Client: The target's only tryptophan sits in a mostly helical site, among alanines and acidic side chains. What does a binder need there?

The target is a DinB family protein from Saprospira: MSIITTAQYILEDLQTAIEQLSDEQFASPNSLINASVGQHSRHIIEFFQCLEEQTPEGSICYDLRQRKTEIETSTQAASLAIDGILAWLQTEPQEQSLQLLVDHSLAKEEQEKSPIQSSLHREIAFNVEHAIHHMAIFKISLKYAYPNIELAETFGLAPSTYRHQQRQS

The starting minibinder has 72 residues: SEEEEEAMRRLAEFVEKFVKKIEKLAKEGFTPYEIDMFMRVARYRLMAARRMGNEELIAIAEDALKYLRERQ

Predicted starting complex, target first:
Amino acid sequence: MSIITTAQYILEDLQTAIEQLSDEQFASPNSLINASVGQHSRHIIEFFQCLEEQTPEGSICYDLRQRKTEIETSTQAASLAIDGILAWLQTEPQEQSLQLLVDHSLAKEEQEKSPIQSSLHREIAFNVEHAIHHMAIFKISLKYAYPNIELAETFGLAPSTYRHQQRQS
Amino acid sequence: SEEEEEAMRRLAEFVEKFVKKIEKLAKEGFTPYEIDMFMRVARYRLMAARRMGNEELIAIAEDALKYLRERQ
Repeated sequence: MSIITTAQYILEDLQTAIEQLSDEQFASPNSLINASVGQHSRHIIEFFQCLEEQTPEGSICYDLRQRKTEIETSTQAASLAIDGILAWLQTEPQEQSLQLLVDHSLAKEEQEKSPIQSSLHREIAFNVEHAIHHMAIFKISLKYAYPNIELAETFGLAPSTYRHQQRQS
Repeated sequence: SEEEEEAMRRLAEFVEKFVKKIEKLAKEGFTPYEIDMFMRVARYRLMAARRMGNEELIAIAEDALKYLRERQ
């Protein structure tokens, strides 16, 4: 299974969960996850959108991603944004070199970003792990607040962790 | 080929879901952001349909783009 196919499954899991929520449920603050499900979902979506939009330029800076608050308050907007990312991934984007521009300094003043050598498929793999991380965080909130929610067995799980659990059942 | 047939089936399923979403949201109205996202999907689907040479899917994607452009 390719990293592109894995990303598609992860995003479909996210989309299915979002589509089970009202806008109010999606946007409601939750102290257990220190944010709303909408805010966590927006972070996932905007990172993927940033990668898609900036790849033609040959360099990626996630700090410069476009930000749209509608994604965290509207389940329809979030689901459509995911559809856009899925449509892109289904074109099977070709592996290509990218420079990753990262501001990793803890200094108070903003510093010039330094490049790190990367590639499109490496960044997709990063986005997959980033998505799994956020989904694992708010999975607990969803199960607690909405016990009847239908989440995929893979929801918030790395593929290797899922395979290990399958062997034990 | 079996690979081409599977790719065509997946594209057709995605286009069908996409049209249903447009129809549902047409009753409620679209925000500017929602229109932008629908346009993005339709452009990728048009590109895929053209690569396959599927005239029916090309027409569906072009019709969707025309519909959405009128609402910008």

Consultant: We can compare each design with the baseline, the best one so far. All structures and binding effects here are computed, and none is measured.

Client: What does E34I do in the binder's second helix?

Consultant: The design ranks far lower. Isoleucine keeps the contacts with target A77 and L80 and removes a negative charge near target E70, which sounds helpful. But binder Y33 loses its packing against target A81, and binder R40 against target E52 and G84. The branched side chain may disturb how the helix sits.

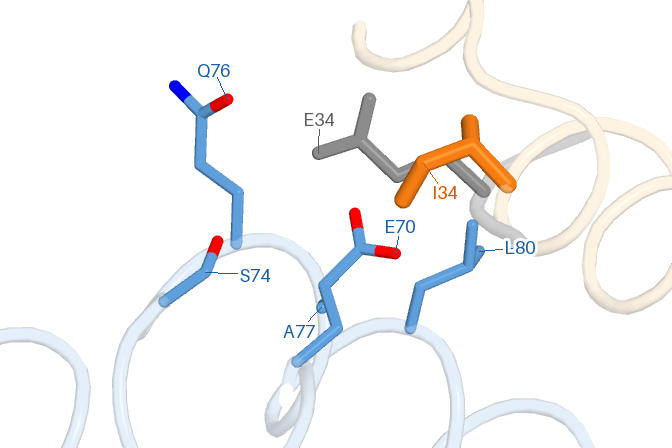
E34I is shown near target E70, A77 and L80, with the old side chain gray, the new one orange and target residues blue. These views use one predicted model apiece and draw its polar contacts as dashes; the text follows the consensus of the predictions, so the two can differ.

Client: What about E34D, together with F14W in the first helix?

Consultant: That pair is predicted to bind much worse. Binder W14 still lies against target Q90 and adds a hydrogen bond to E12. The shorter D34 bonds to target Q76 and keeps L80, but leaves A77. Binder Y33 trades its bond to target Q49 for one to the A77 backbone, and binder T31 loses target E70. Either change could be responsible.

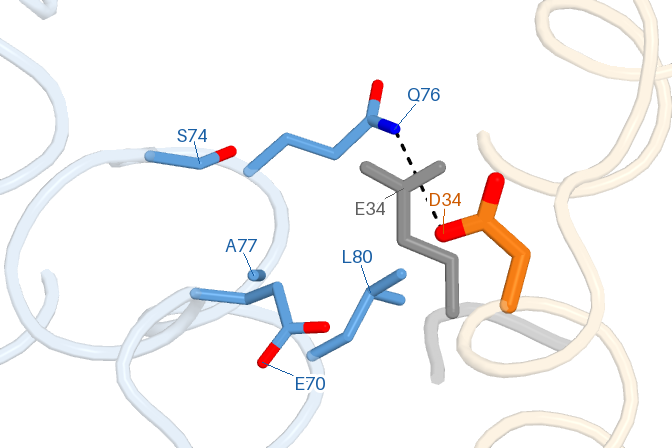
E34D is shown with target E70, Q76, A77 and L80.

Client: And Y44I, further along the second helix?

Consultant: The predicted effect is strongly negative. The binder's tyrosine hydrogen-bonds to target E52 and rests against E52, A87, T91 and the tryptophan, W88. Isoleucine retains only A87 and W88, suggesting that a hydrophobic group alone cannot replace the ring's reach and its hydroxyl.

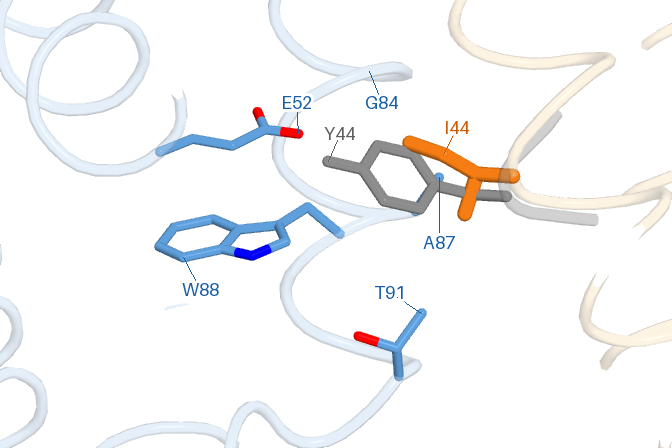
Y44I is shown among target E52, A87, W88 and T91.

Client: How do A7Q and E13P fare together in the first helix?

Consultant: Predicted affinity is higher, and both enter the baseline. Neither position has a steady target contact before or after, so the contacts don't explain the gain. Proline usually disrupts helices, and I would draw no general rule from this pair.

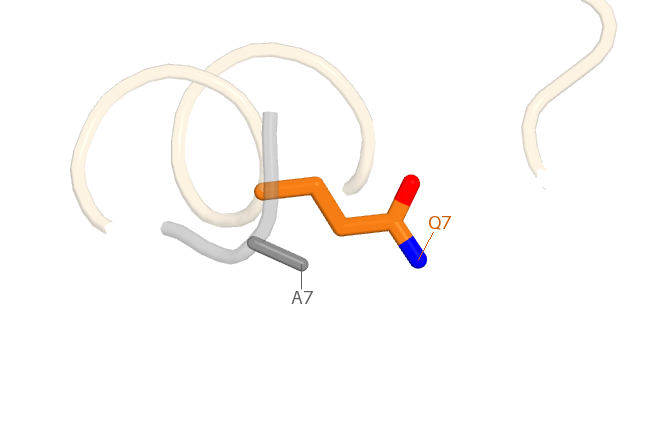
A7Q is shown with no target residue close enough to draw.

Client: Does M47Q in the second helix matter?

Consultant: It ranks about the same, so methionine stays. Binder M47 rests against target T91, which glutamine only grazes. That contact seems to contribute little.

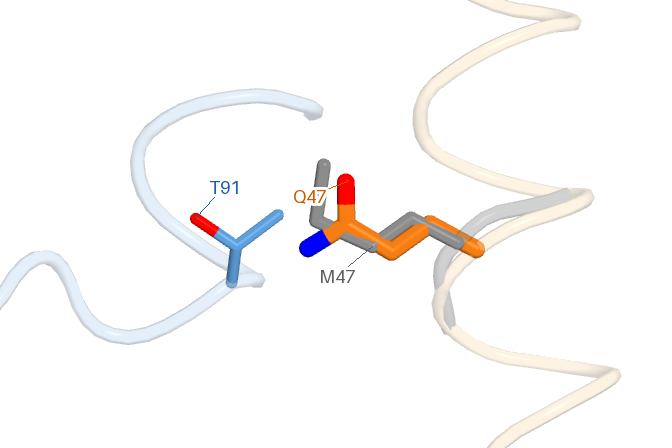
M47Q is shown beside target T91.

Client: Suppose we combine T31H in the binder's loop with Y33R just beyond it?

Consultant: Predicted affinity is far lower. Binder T31 hydrogen-bonds to target E70, while histidine finds no lasting partner. Binder Y33 bonds to target Q49 and nestles against K68, E70, I71, A77 and A81; arginine offers only a salt bridge to E70. New contacts from binder R10 to target Y9 and E12 don't compensate. Charge pairing is probably a poor trade for the ring's fit, though the histidine may share the blame.

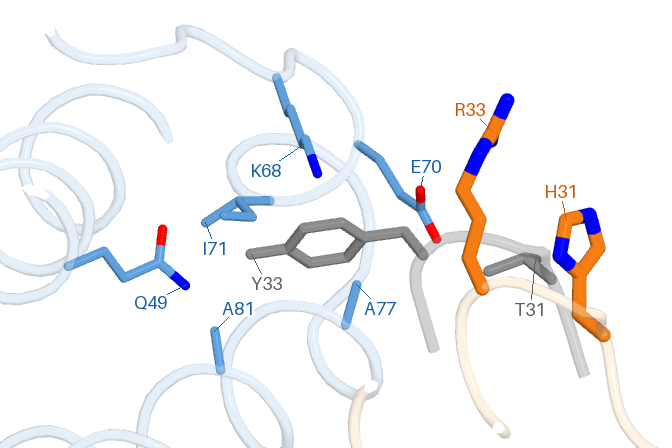
Y33R and T31H are shown with target Q49, K68, E70, I71 and A77.

Client: What happens with E28Q, late in the first helix?

Consultant: The predicted effect is neutral, and the baseline stands. Both side chains only brush target Q76, so the charge appears unimportant here.

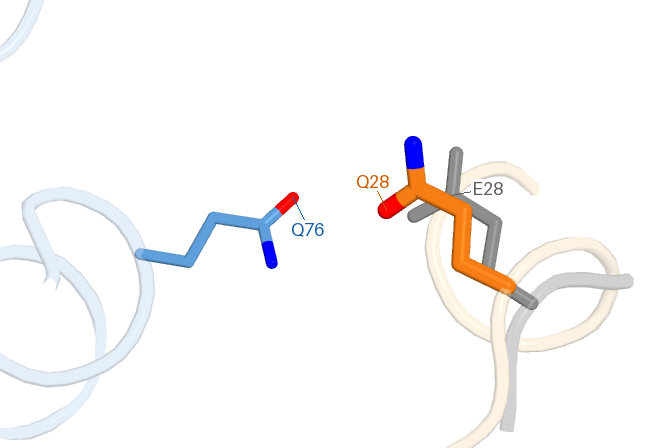
E28Q is shown next to target Q76.

Client: And F38L in the second helix?

Consultant: This design is predicted to bind better and becomes the baseline. Leucine keeps phenylalanine's hydrophobic contact with target L80, and binder V41 now reaches target A87. The smaller side chain may let the helix settle more snugly.

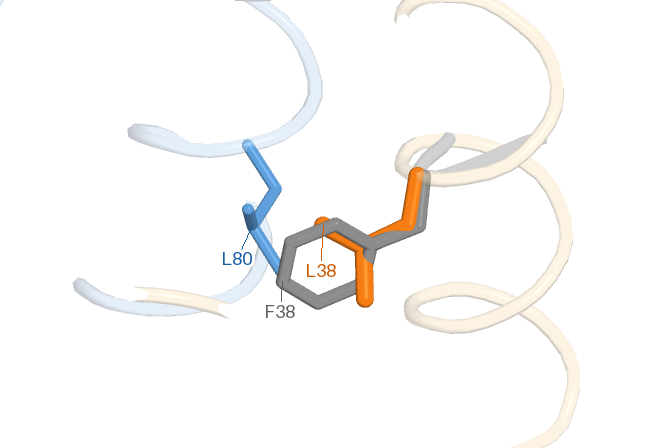
F38L is shown against target L80.

Client: What does R45F do on that helix?

Consultant: Predicted affinity is essentially unchanged, so arginine remains. Binder R45 lies against target A87 and hydrogen-bonds to Q90, whereas phenylalanine hardly reaches A87. A new salt bridge from binder R10 to target E92 may offset the loss, or the old contacts may matter little.

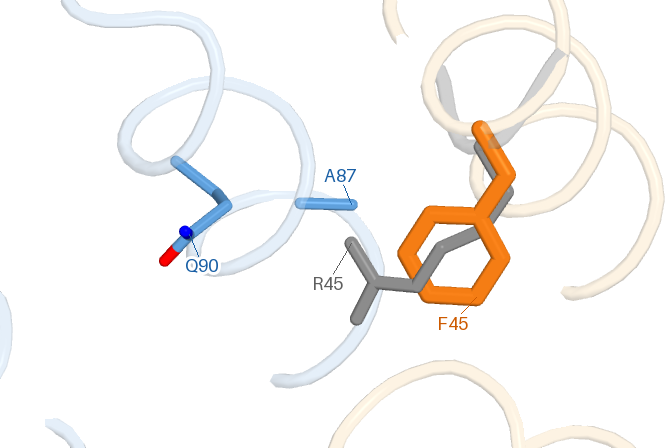
R45F is shown with target A87 and Q90.

Client: How about changing both interface tyrosines, with Y33L and Y44N?

Consultant: The design ranks lower. Binder L33 touches only target E70, losing the Q49 bond, and binder T31 lets go of E70. Binder N44 loses target T91, but keeps A87 and W88 and hydrogen-bonds to E52 and the G84 backbone. Those bonds may cushion the loss, although the two changes cannot be separated.

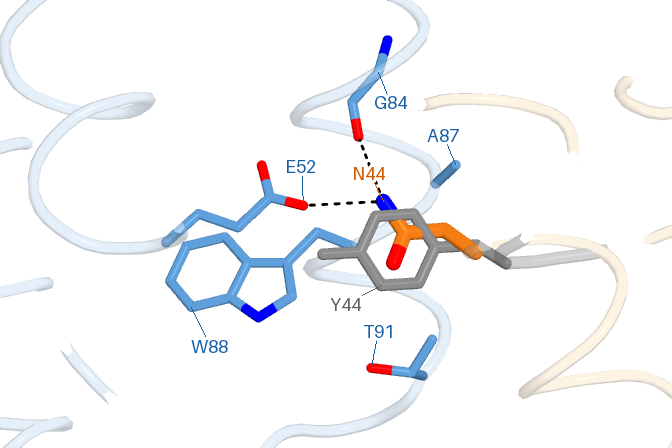
Y44N is shown among target E52, G84, A87, W88 and T91.

Client: What if K21R in the first helix accompanies Y44K?

Consultant: The predicted effect is negative, and large. Binder R21 keeps target L80 and the D83 salt bridge and adds a bridge to E19, but drops the hydrogen bond to S79. Binder K44 pairs with target E52 and bonds to the G84 backbone, giving up A87, W88 and T91. Elsewhere, binder K17 gains a bridge to target E19, while binder T31 and Y33 lose their bonds to target E70 and Q49. Extra salt bridges apparently cannot replace the lost packing and hydrogen bonds.

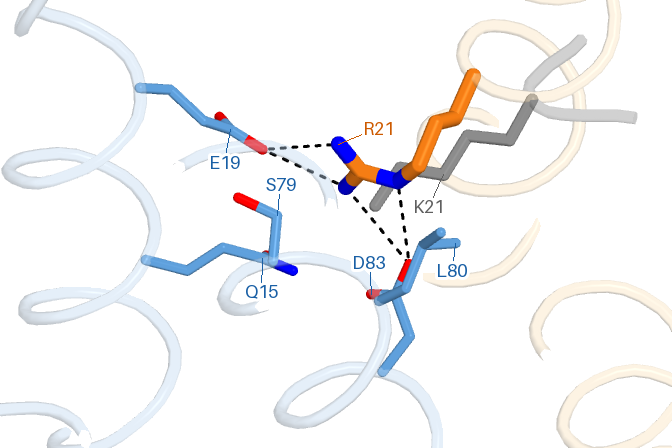
K21R is shown near target E19, S79, L80 and D83.

Client: How does L38I compare?

Consultant: It is predicted to bind worse. Both isomers contact target L80, but binder R45 loses its packing against target A87 while binder E34 gains target A77. Branching nearer the backbone may shift the helix, so shape seems to matter as well as hydrophobicity.

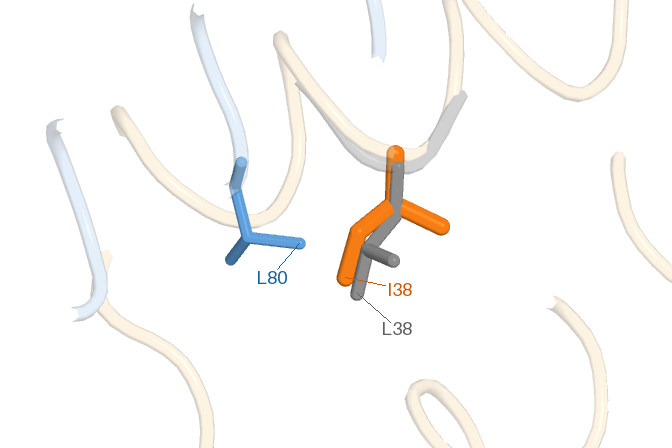
L38I is shown beside target L80.

Client: And E28D with L38E?

Consultant: Together they rank much lower. Binder E38 still meets target L80, but brings a negative charge close to target D83. Binder D28 loses the faint contact with target Q76, and binder L25 comes away from Q76 too. Repulsion at a hydrophobic contact is a plausible cause, though L38E is not isolated here.

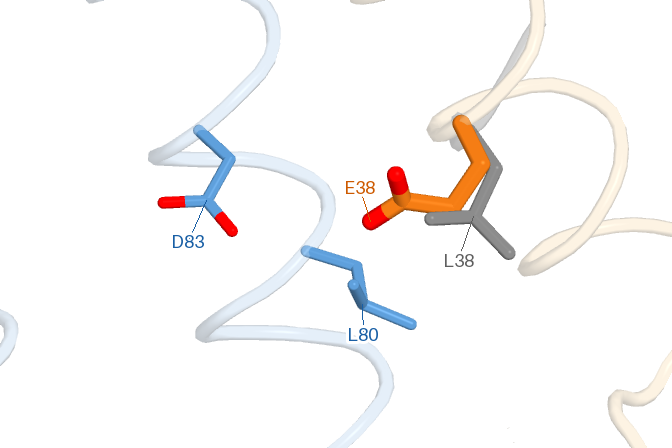
L38E is shown with target L80 and D83.

Client: What comes of K21I with E28Q?

Consultant: Predicted affinity is lower. Binder I21 keeps target L80 but cannot make lysine's hydrogen bond to S79 or salt bridge to D83. Binder Q28 still just skims target Q76. Since E28Q alone is neutral on an earlier baseline, K21I is the likelier cause.

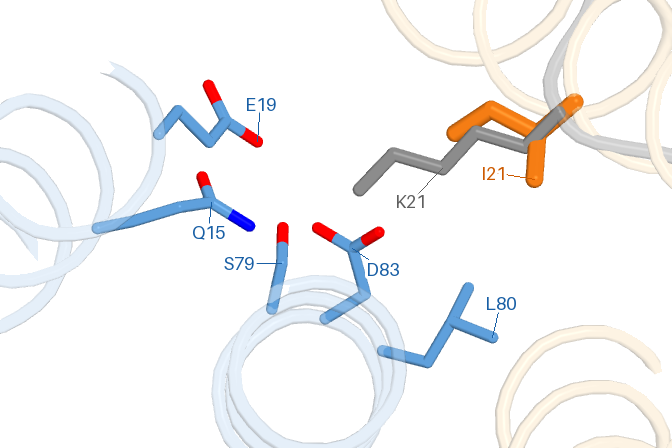
K21I is shown near target S79, L80 and D83.

Client: What about V41T in the second helix?

Consultant: The predicted effect is positive, and the change joins the baseline. Valine lies against target D83 and A87; threonine instead hydrogen-bonds to the backbone of target G84. Glycine has no side chain to shield its backbone, so a small side chain with a hydroxyl probably suits this spot.

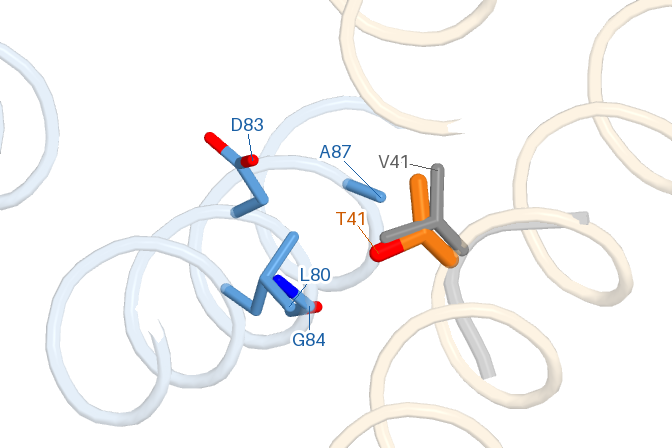
V41T is shown with target D83, G84 and A87.

Client: And Y44D?

Consultant: That design is predicted to bind far worse. Aspartate still touches target A87 and W88, but loses T91 and replaces the hydrogen bond to E52 with a nearby like charge. Repulsion and reduced packing probably both contribute.

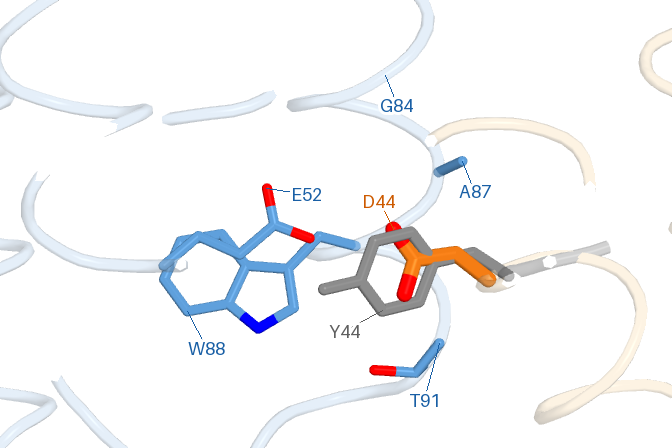
Y44D is shown among target E52, A87, W88 and T91.

Client: Which design comes out best overall?

Consultant: The one carrying A7Q, E13P, F38L and V41T. It ranks far higher than the start, and its interface is predicted with confidence.

Its sequence is: SEEEEEQMRRLAPFVEKFVKKIEKLAKEGFTPYEIDMLMRTARYRLMAARRMGNEELIAIAEDALKYLRERQ

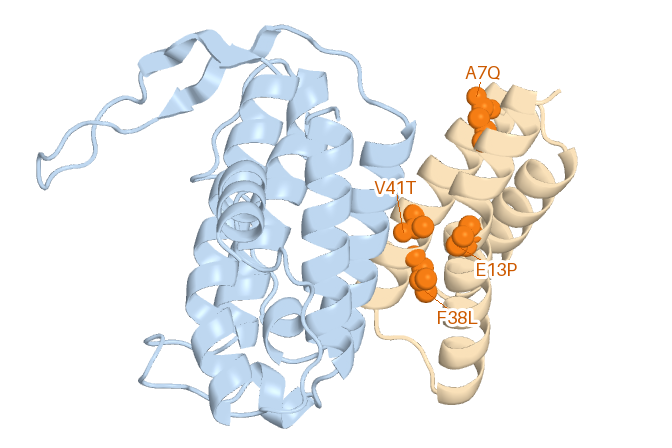
The final complex is shown with the target pale blue, the binder pale orange and the side chains that differ from the start as orange spheres.

Client: So what does this target want from a binder?

Consultant: The predictions favor tyrosines at binder positions 33 and 44, each combining broad packing with a hydrogen bond, to target Q49 and E52 respectively. The evidence is firmer at 44, because 33 never changes alone. Between them, they favor leucine at 38 against target L80 and threonine at 41 against the target's G84 backbone. Lysine at 21 appears to suit target S79 and D83, and glutamate is best kept at 34 despite nearby target E70.

The modelled interface also has binder T31 bonding to target E70, binder M37 against target L80 and A81, and binder R40 pairing with target E52 and E53, though no design isolates their value. Binder positions 28, 45 and 47 tolerate the single changes tried.

The predictions argue against isoleucine at 34, 38 or 44, against acidic side chains facing target E52 or D83, and against giving up a fitted aromatic ring for a salt bridge.